Side-chain edits in an antibody Fv against a Psychrobacter lysozyme inhibitor domain protein

A helical phenylalanine, flanked by a lysine and a glycine, marks the site considered here on the C-type lysozyme inhibitor domain-containing protein from Psychrobacter. Nearby strands and loops supply both hydrophobic and polar side chains. Nothing here is measured; every structure and outcome is a computed prediction.

Target sequence: MKKLLVLTPAVLALAACANNPFVGSDQTGATNQVVNSYTCEGNGKVTAAYAADGSAADLNITMPKFGISNQKVIMTQAVSGSGTRYVNNDNPKMNLQWQTKADYGVISAKLANGKEYSVNCTM

Starting Fv: VH: EVQLVESGGGLVKPGGSLRLSCAASGFTFDRYAMHWVRQTPEKRLEWVATIYPDGGDKYFPDSVKGRFTISRDNAKNSLYLQMNSLRAEDTAVYYCARFPNPFSLYDDDDDAVWGQGTTVTVSS VL: DIVMTQTPLSLSVTPGQPASISCKSSQRLDFGVNDHDLNWYLQKPGQSPQLLIYYISIRASGVPDRFSGSGSGTDFTLKISRVEAEDVGVYYCMQYEGGKYTFGGGTKVEIK

Computed backbone of the complex, before any changes:
């Protein structure tokens, strides 16, 4: 029987990981993820655990203004002109994007009706 | 089948207390914010409480703040409304509800869910 | 607190004719978001409220395309292109802003 094991976190730099809630996740003794915490507009929060190679980000999103609390999502890197861009398009009703640069991030949602929304976040 | 079923309504005197319950089934309860809404005898709908999935964030209108509390037990798929210092104007049918959220990453077939309601009468 | 004013209070409509219901908010509340979370519900006689439209214009699953929502700022509209007998009941708008929800006063729709 084959199980498709999806490895969400990649190799992380060790220096970033004291008190990181993702330390000791499903890595087989390898290095840790880089974890950043962001404060967002409307009393929102994003906790992002970045793969060291930049291939993925595991987000925990809280946005009370939009009725979202502790929504966990796996994001994959996408093409970006500036900074780093992550996407999750698994739900056909809504496309999600996380765009980061330095201490700044923007969570963006595009709904099936074409409307787009963005929330600014900072570390 | 997705369902919400309220219970605990009844007749109570002004100044009294009552606890409402809501049993959820057919969906992953701990993923969603939950709400209480009441409908007065005049058929006005009034929102009375919100609780977010982790049970930490709670919201109330000024009309009930300090008198009502909301809680959830995610292990039991249950939502509660504790109503204290009840007044005649609290007389209503009380609904538990899950509101629509276009930003949810969870692809559920139901956009919103309401129970059938439980009646609270506050009268001398 | 935001007040949502619905007009008209009641409608009597010949079957097959259009209907239009207005919902106006007392103020525009905007914390960097251009649109309000504005929903429309129908409560049929003896039933709980059921969702028709959410986020101004997104039709809920299973709702016929004769229902449409529009609006911006403080002014929002629900339209029924052809009223049918099953559309009888009380229609409510609901707004979300700043952690709080506010319903309109309701519009009763009847068939002539």
């Amino acid at each position: 029987m084959k199980k498709l094991l999806v490895l969400t976190p990649a190799v992380l730099a060790l220096a970033a990981c004291a008190n990181n809630p993702f330390v000791g996740s499903d890595q087989t003794g390898a290095t840790n993820q880089v974890v950043n915490s962001y404060t967002c507009e409307g009393n929102g929060k994003v906790t992002a655990a970045y793969a060291a190679d930049g291939s993925a980000a595991d987000l925990n999103i809280t946005m009370p203004k939009f009725g979202i609390s502790n929504q966990k999502v796996i994001m994959t890197q996408a093409v970006s002109g500036s900074g780093t861009r992550y996407v999750n398009n698994d739900n056909p009703k809504m496309n999600l994007q996380w765009q980061t640069k330095a201490d700044y991030g923007v969570i963006s949602a595009k709904l099936a009706n074409g409307k787009e929304y963005s929330v600014n976040c900072t570390m | 089948e997705v369902q919400l079923v309220e219970s605990g309504g009844g007749l109570v005197k002004p100044g009294g207390s009552l606890r409402l319950s809501c049993a959820a089934s057919g969906f992953t309860f701990d993923r969603y914010a939950m709400h209480w809404v009441r409908q007065t005898p005049e058929k006005r709908l009034e929102w009375v409480a919100t609780i977010y999935p982790d049970g930490g964030d709670k919201y109330f209108p000024d009309s009930v703040k300090g008198r009502f509390t909301i809680s959830r037990d995610n292990a039991k798929n249950s939502l509660y409304l504790q109503m204290n210092s009840l007044r005649a104007e609290d007389t209503a049918v009380y609904y538990c509800a899950r509101f629509p959220n276009p930003f949810s990453l969870y692809d559920d077939d139901d956009d919103a869910v309401w129970g059938q309601g439980t009646t609270v009468t506050v009268s001398s | 607190d935001i007040v949502m004013t619905q007009t008209p209070l009641s409608l009597s409509v010949t079957p097959g004719q259009p209907a239009s219901i207005s919902c106006k908010s007392s103020q525009r509340l905007d914390f960097g978001v251009n649109d309000h979370d504005l929903n429309w519900y129908l409560q049929k006689p003896g039933q709980s409220p059921q969702l028709l439209i959410y986020y101004i214009s997104i039709r809920a699953s299973g709702v016929p395309d004769r229902f449409s929502g529009s609006g911006s700022g403080t002014d929002f509209t629900l339209k029924i292109s052809r009223v049918e007998a099953e559309d009888v009941g009380v229609y409510y708008c609901m707004q979300y802003e700043g952690g709080k929800y506010t319903f309109g006063g309701g519009t009763k729709v009847e068939i002539k």

Numbering is sequential along each chain and follows no antibody scheme. In the starting model, heavy-chain F103 of CDR-H3 lies against target F66, A109, L111 and Y117, and heavy-chain L105 against target Q71, V73, M94 and L96. The light-chain loops border this patch. Each variant is made from, and compared with, the best design so far, called the reference.

Heavy-chain P102L+F103I+Y106F with light-chain D37F is predicted to be strongly detrimental. In the reference, heavy-chain P102 touches target L111, F103 covers the hydrophobic patch and Y106 meets target Q71, while light-chain D37 has no stable contact. The variant cannot be placed reliably on the target. Losing the heavy-chain F103 ring is a plausible cause, but no edit is isolated. The starting design remains the reference.

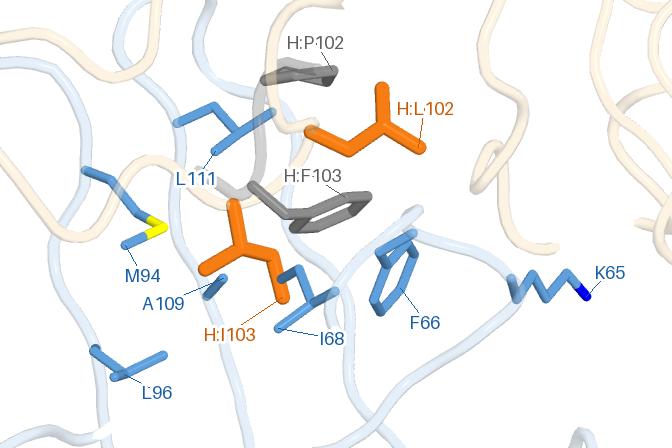
Heavy-chain P102L+F103I near target F66, A109 and L111, with old side chains in gray, new ones in orange and target residues in blue. Here and below, any dashes link polar atoms that lie close in one sampled model; a bond that most other predictions lack is treated as absent in the text.

The binder bearing light-chain F31Y is expected to engage the target about as tightly as the reference. The CDR-L1 phenylalanine has no persistent contact, whereas tyrosine rests against target K65, and heavy-chain F103 also reaches target M94. The added contacts bring no evident benefit, and the edit is dropped.

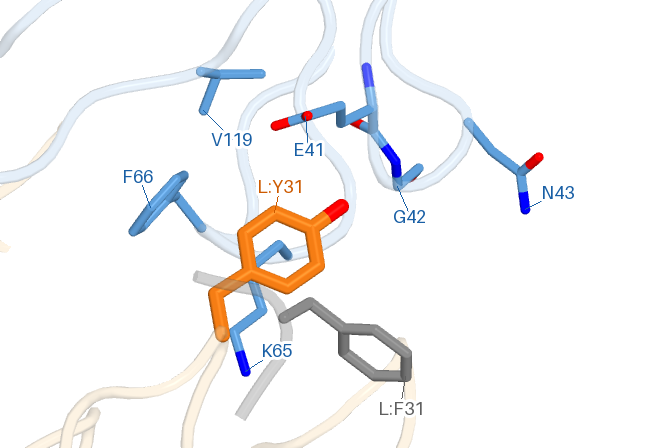
Light-chain F31Y near target E41, K65 and F66, with the old binder laid onto the new pose.

With light-chain S57Q, the modelled binder holds the target about as firmly. Serine and glutamine both merely graze target N113 from CDR-L2, so the longer polar side chain finds no new partner. Although heavy-chain L105 gains contact with target I61, the reference stands.

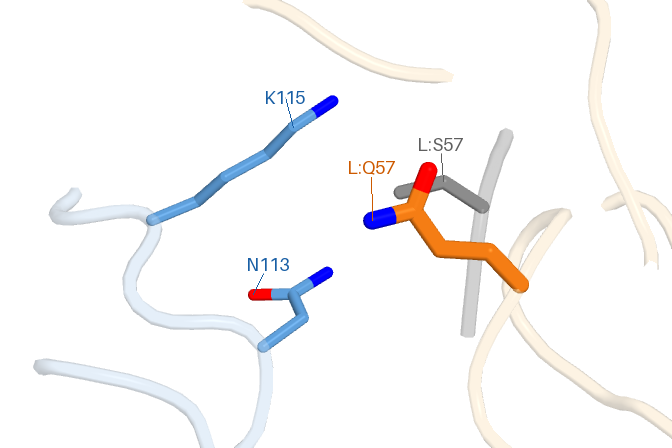
Light-chain S57Q beside target N113 and K115.

Next to the reference, the light-chain F31N+N34D+D35V+I58L variant is predicted to bind better. Light-chain V35 packs against target Y117, which the aspartate only brushes, and light-chain L58 adds target A112 to the existing contact with N113. Light-chain positions 31 and 34 lack stable contacts before and after, and heavy-chain L105 loses target M94. A nonpolar side chain probably suits the tyrosine ring better than a carboxylate does, though the credit cannot be divided. All four edits are carried forward.

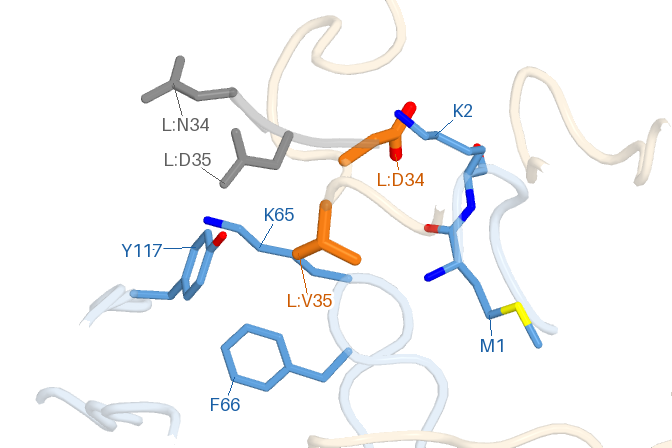
Light-chain N34D+D35V near target K65, F66 and Y117, with the old binder laid onto the new pose.

Under heavy-chain N101Y, computed affinity goes down sharply. The CDR-H3 asparagine hydrogen-bonds to the backbone of target F66 and G67, and the tyrosine variant has no dependable bound structure. A bulky ring presumably cannot reproduce the close polar fit of a small amide. The asparagine stays.

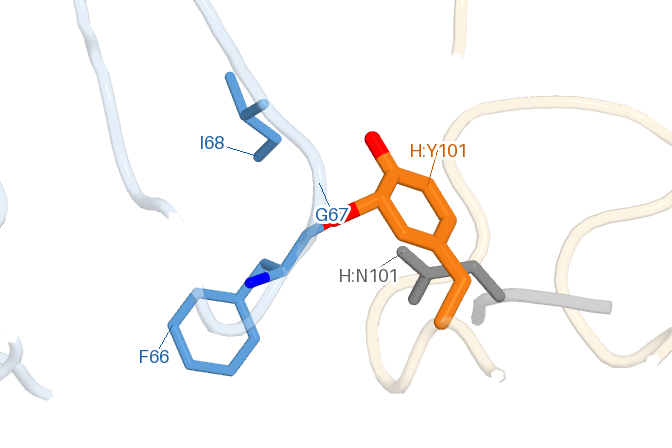
Heavy-chain N101Y beside target F66, G67 and I68.

Following light-chain D34Q, the binder is expected to bind about as tightly as the reference. Neither residue contacts the target consistently, suggesting that charge matters little at this CDR-L1 position. Elsewhere, the heavy-chain F103 backbone gains a hydrogen bond to target Q71, and heavy-chain L105 regains target M94. The edit is not kept.

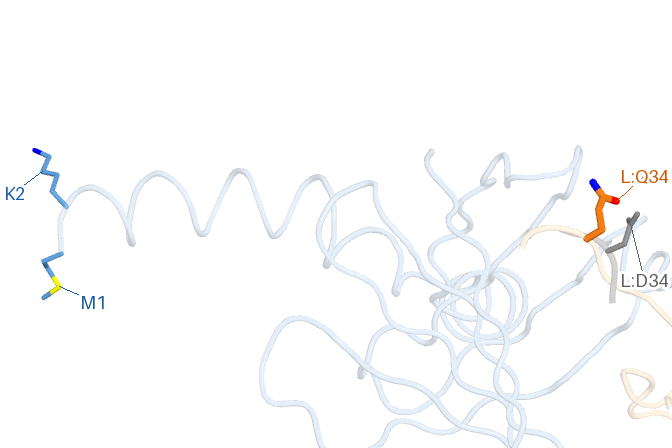
Light-chain D34Q with target M1 and K2.

Heavy-chain Y52F+P102L with light-chain L58E+K100L is predicted to be detrimental. Heavy-chain F52 in CDR-H2 meets target G67 and S69, where the tyrosine of this reference has no stable contact, and heavy-chain L102 keeps target L111. Light-chain E58 trades packing against target A112 and N113 for a hydrogen bond to N113, while light-chain position 100 stays unengaged. The pose shifts: heavy-chain F103 loses target A109, heavy-chain L105 loses target V73 and light-chain Y55 loses target L111. These losses may outweigh new contacts with target N20, F22 and M94, but no single edit can be blamed. The reference is unchanged.

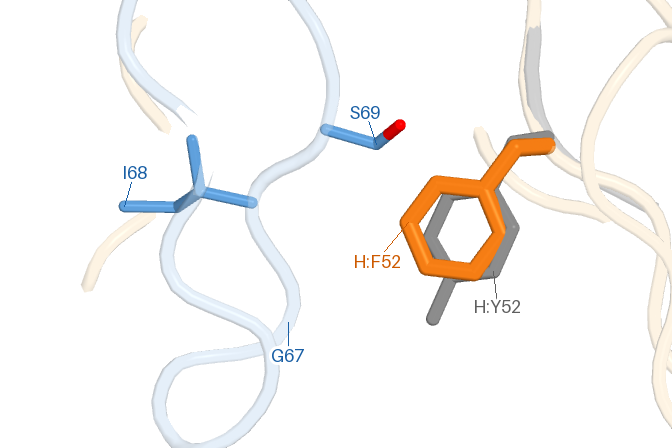
Heavy-chain Y52F beside target G67, I68 and S69, with the old binder laid onto the new pose.

The binder bearing light-chain H36R is computed to engage the target about as tightly as the reference. Histidine skims target K115 and arginine skims target Y117, so neither settles against the surface from this part of CDR-L1. Histidine is retained.

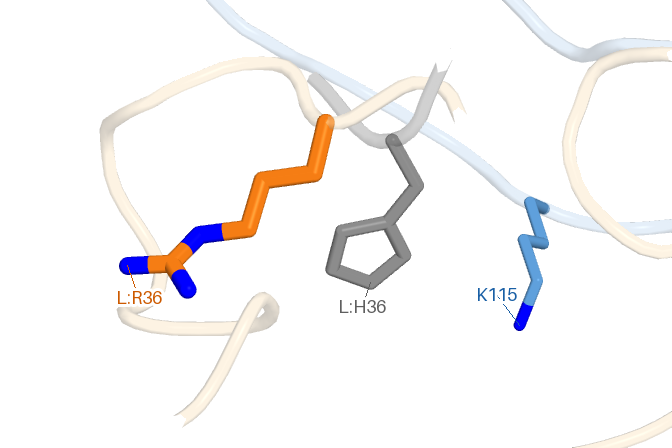
Light-chain H36R near target K115.

With heavy-chain S104E, the binder is predicted to hold the target about as firmly. A backbone hydrogen bond links this CDR-H3 position to target N91 in both designs, and the carboxylate finds no partner. Heavy-chain P102 and F103 gain backbone hydrogen bonds to target N91 and Q71, respectively, to no clear effect. The edit is set aside.

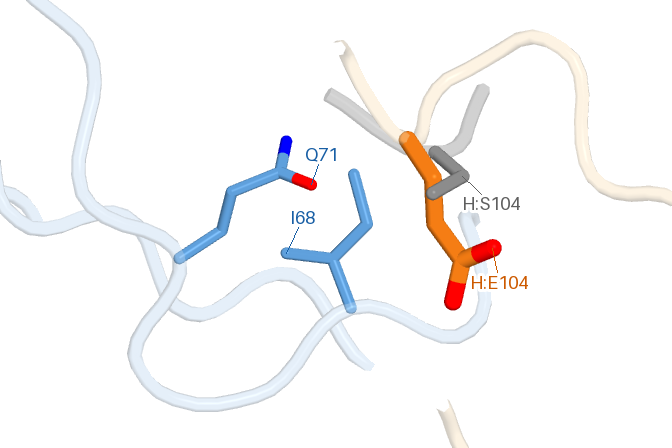
Heavy-chain S104E beside target I68 and Q71.

Next to the reference, the light-chain E97D variant is predicted to bind better. The edit shortens a CDR-L3 side chain while preserving its charge, and the pose shifts. Neither residue has a stable target contact, so the contacts do not explain the gain. This variant becomes the reference.

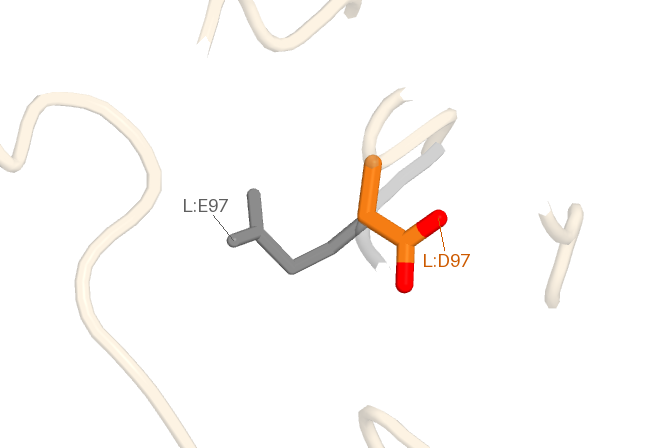
Light-chain E97D, with the old binder laid onto the new pose and no target residue close enough to draw.

Under heavy-chain P102V, computed affinity goes up. Proline packs against target L111, whereas valine only grazes target M94 and L111. Elsewhere, heavy-chain Y52 and D57 engage target S69 and light-chain V33 meets target F66, while contacts with target A109 and K65 are lost. Local packing does not account for the gain; freeing the backbone from the proline ring may let CDR-H3 settle differently. The edit is carried forward.

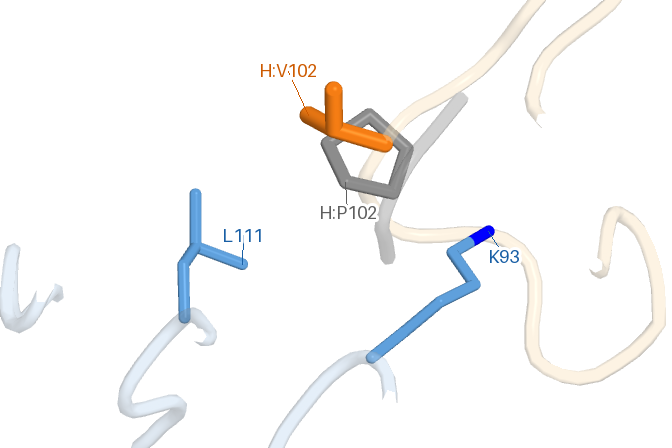
Heavy-chain P102V beside target K93 and L111.

Following heavy-chain N101D, the binder is expected to bind far less tightly. The asparagine hydrogen-bonds to the backbone of target F66 and G67, but the aspartate variant yields no trustworthy pose. Aspartate is nearly the same size, yet it is charged and lacks the amide NH2. Taken with the tyrosine result, this suggests a need for a compact, neutral hydrogen-bond donor. The reference stands.

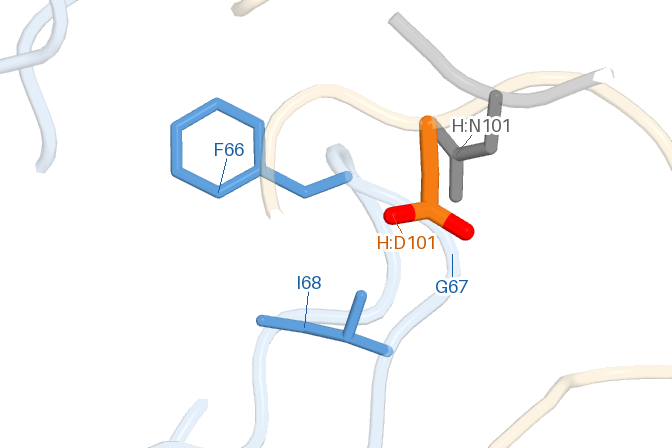
Heavy-chain N101D beside target F66, G67 and I68.

Light-chain Y96W is predicted to be largely inconsequential. The CDR-L3 tyrosine hydrogen-bonds to the backbone of target P64 and lies against target G67. Tryptophan gives up that bond and covers target F66 and G67, while heavy-chain D57 loses its bond to target S69. Broader packing may offset the polar losses, and tyrosine is retained.

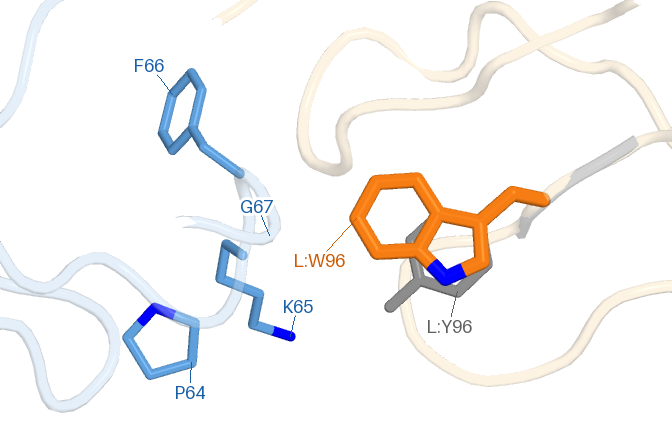
Light-chain Y96W beside target P64, K65, F66 and G67.

The binder bearing heavy-chain S104Y is predicted to engage the target more tightly than the reference. Serine scarcely reaches target I68 and Q71, whereas tyrosine packs against I68. In the shifted pose, heavy-chain V102 engages target N91 and K93 and heavy-chain F103 recovers target A109, although contacts with target S69 and the salt bridge from heavy-chain D110 to target K93 disappear. An aromatic ring probably suits the isoleucine better than serine or glutamate does. The edit joins the reference.

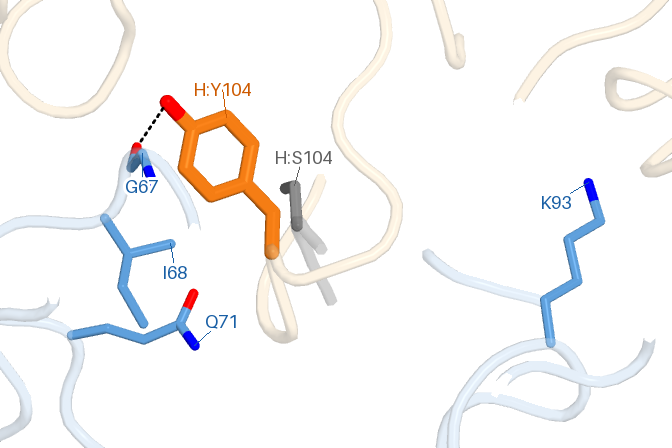
Heavy-chain S104Y among target G67, I68, Q71 and K93.

With light-chain V33G, the modelled binder holds the target about as firmly. In this reference, the valine makes a backbone hydrogen bond to target K65, while glycine only brushes target K65 and Y117. Both the bond and the side chain appear dispensable, but the edit offers no advantage and is dropped.

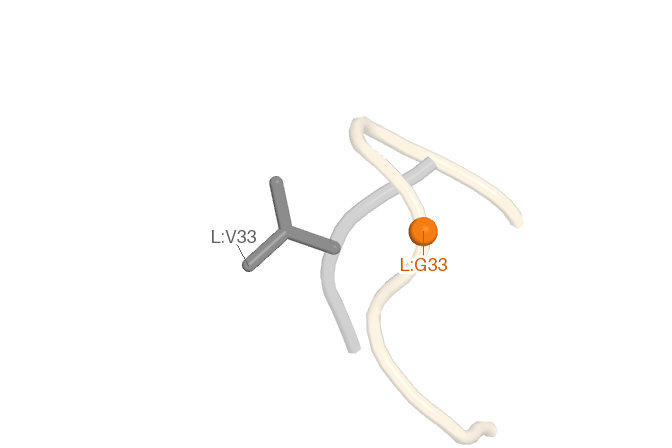
Light-chain V33G, with no target residue close enough to draw.

Next to the reference, the variant combining heavy-chain Y104I+L105Y with light-chain V33Y+Y54K is predicted to bind far worse. Heavy-chain I104 still meets target I68, but Y105 loses the leucine's contacts with target Q71, V73 and M94. Light-chain Y33 exchanges a backbone bond to target K65 for packing against target E41, K65 and V119. In the light-chain framework, Y54 packs against and hydrogen-bonds to target K93, which K54 hardly reaches. The pose shifts, separating heavy-chain F103 from target L111 and breaking the salt bridge from heavy-chain D111 to target K93. Excess bulk at heavy-chain 105 and repulsion between the lysines are plausible causes, though neither is isolated. None of the edits is kept.

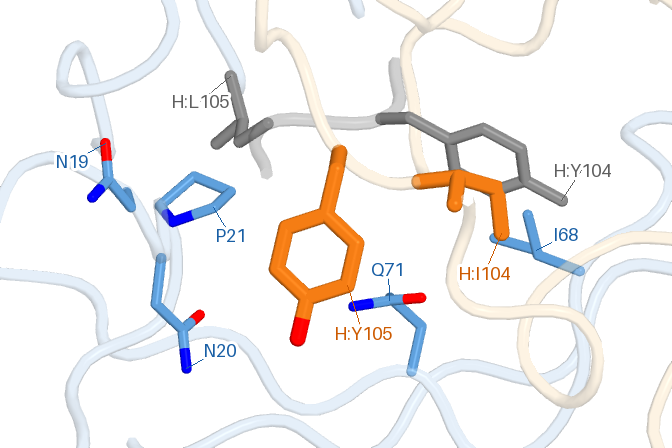
Heavy-chain Y104I+L105Y near target N20, I68 and Q71, with the old binder laid onto the new pose.

The best design overall carries heavy-chain P102V+S104Y and light-chain F31N+N34D+D35V+I58L+E97D. It is predicted to bind far better than the starting Fv, and its interface is modelled with confidence.

Final Fv: VH: EVQLVESGGGLVKPGGSLRLSCAASGFTFDRYAMHWVRQTPEKRLEWVATIYPDGGDKYFPDSVKGRFTISRDNAKNSLYLQMNSLRAEDTAVYYCARFPNVFYLYDDDDDAVWGQGTTVTVSS VL: DIVMTQTPLSLSVTPGQPASISCKSSQRLDNGVDVHDLNWYLQKPGQSPQLLIYYISLRASGVPDRFSGSGSGTDFTLKISRVEAEDVGVYYCMQYDGGKYTFGGGTKVEIK

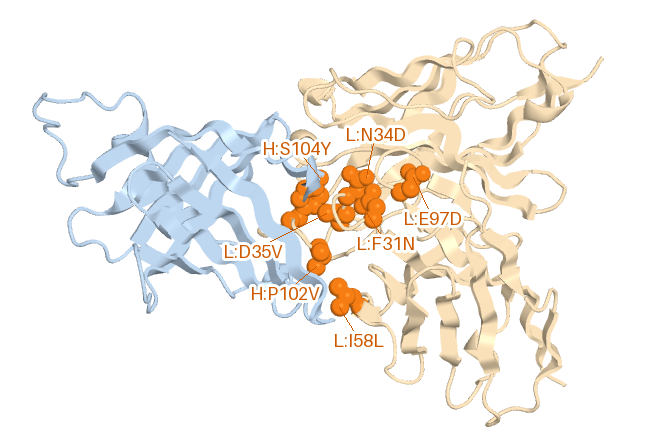
The whole final complex, with the target in pale blue, the binder in pale orange and side chains that differ from the start as orange spheres.

The predictions favor an interface built around CDR-H3. Heavy-chain 101 calls for asparagine against the backbone of target F66 and G67. A largely hydrophobic heavy-chain run follows: V102 against target K93 and L111, F103 across target F66, A109, L111 and Y117, Y104 on target I68, L105 against target Q71, V73 and M94, and Y106 on target Q71. Single edits support the choices at heavy-chain 101, 102 and 104, while the others rest on contacts and combined edits.

Around this core, the models favor nonpolar light-chain V35 beside target F66 and Y117, and light-chain L58 beside target A112 and N113, although neither is tested alone. Target K93 pairs with aromatic light-chain Y54 and acidic heavy-chain D111, and aspartate is preferred to glutamate at light-chain 97 despite lacking a direct contact. Single edits at light-chain 31, 33, 34, 36, 57 and 96 change little. The predictions argue most clearly against bulk or negative charge at heavy-chain 101 and, more tentatively, against removing the heavy-chain F103 ring, enlarging heavy-chain L105 or placing a positive charge beside target K93.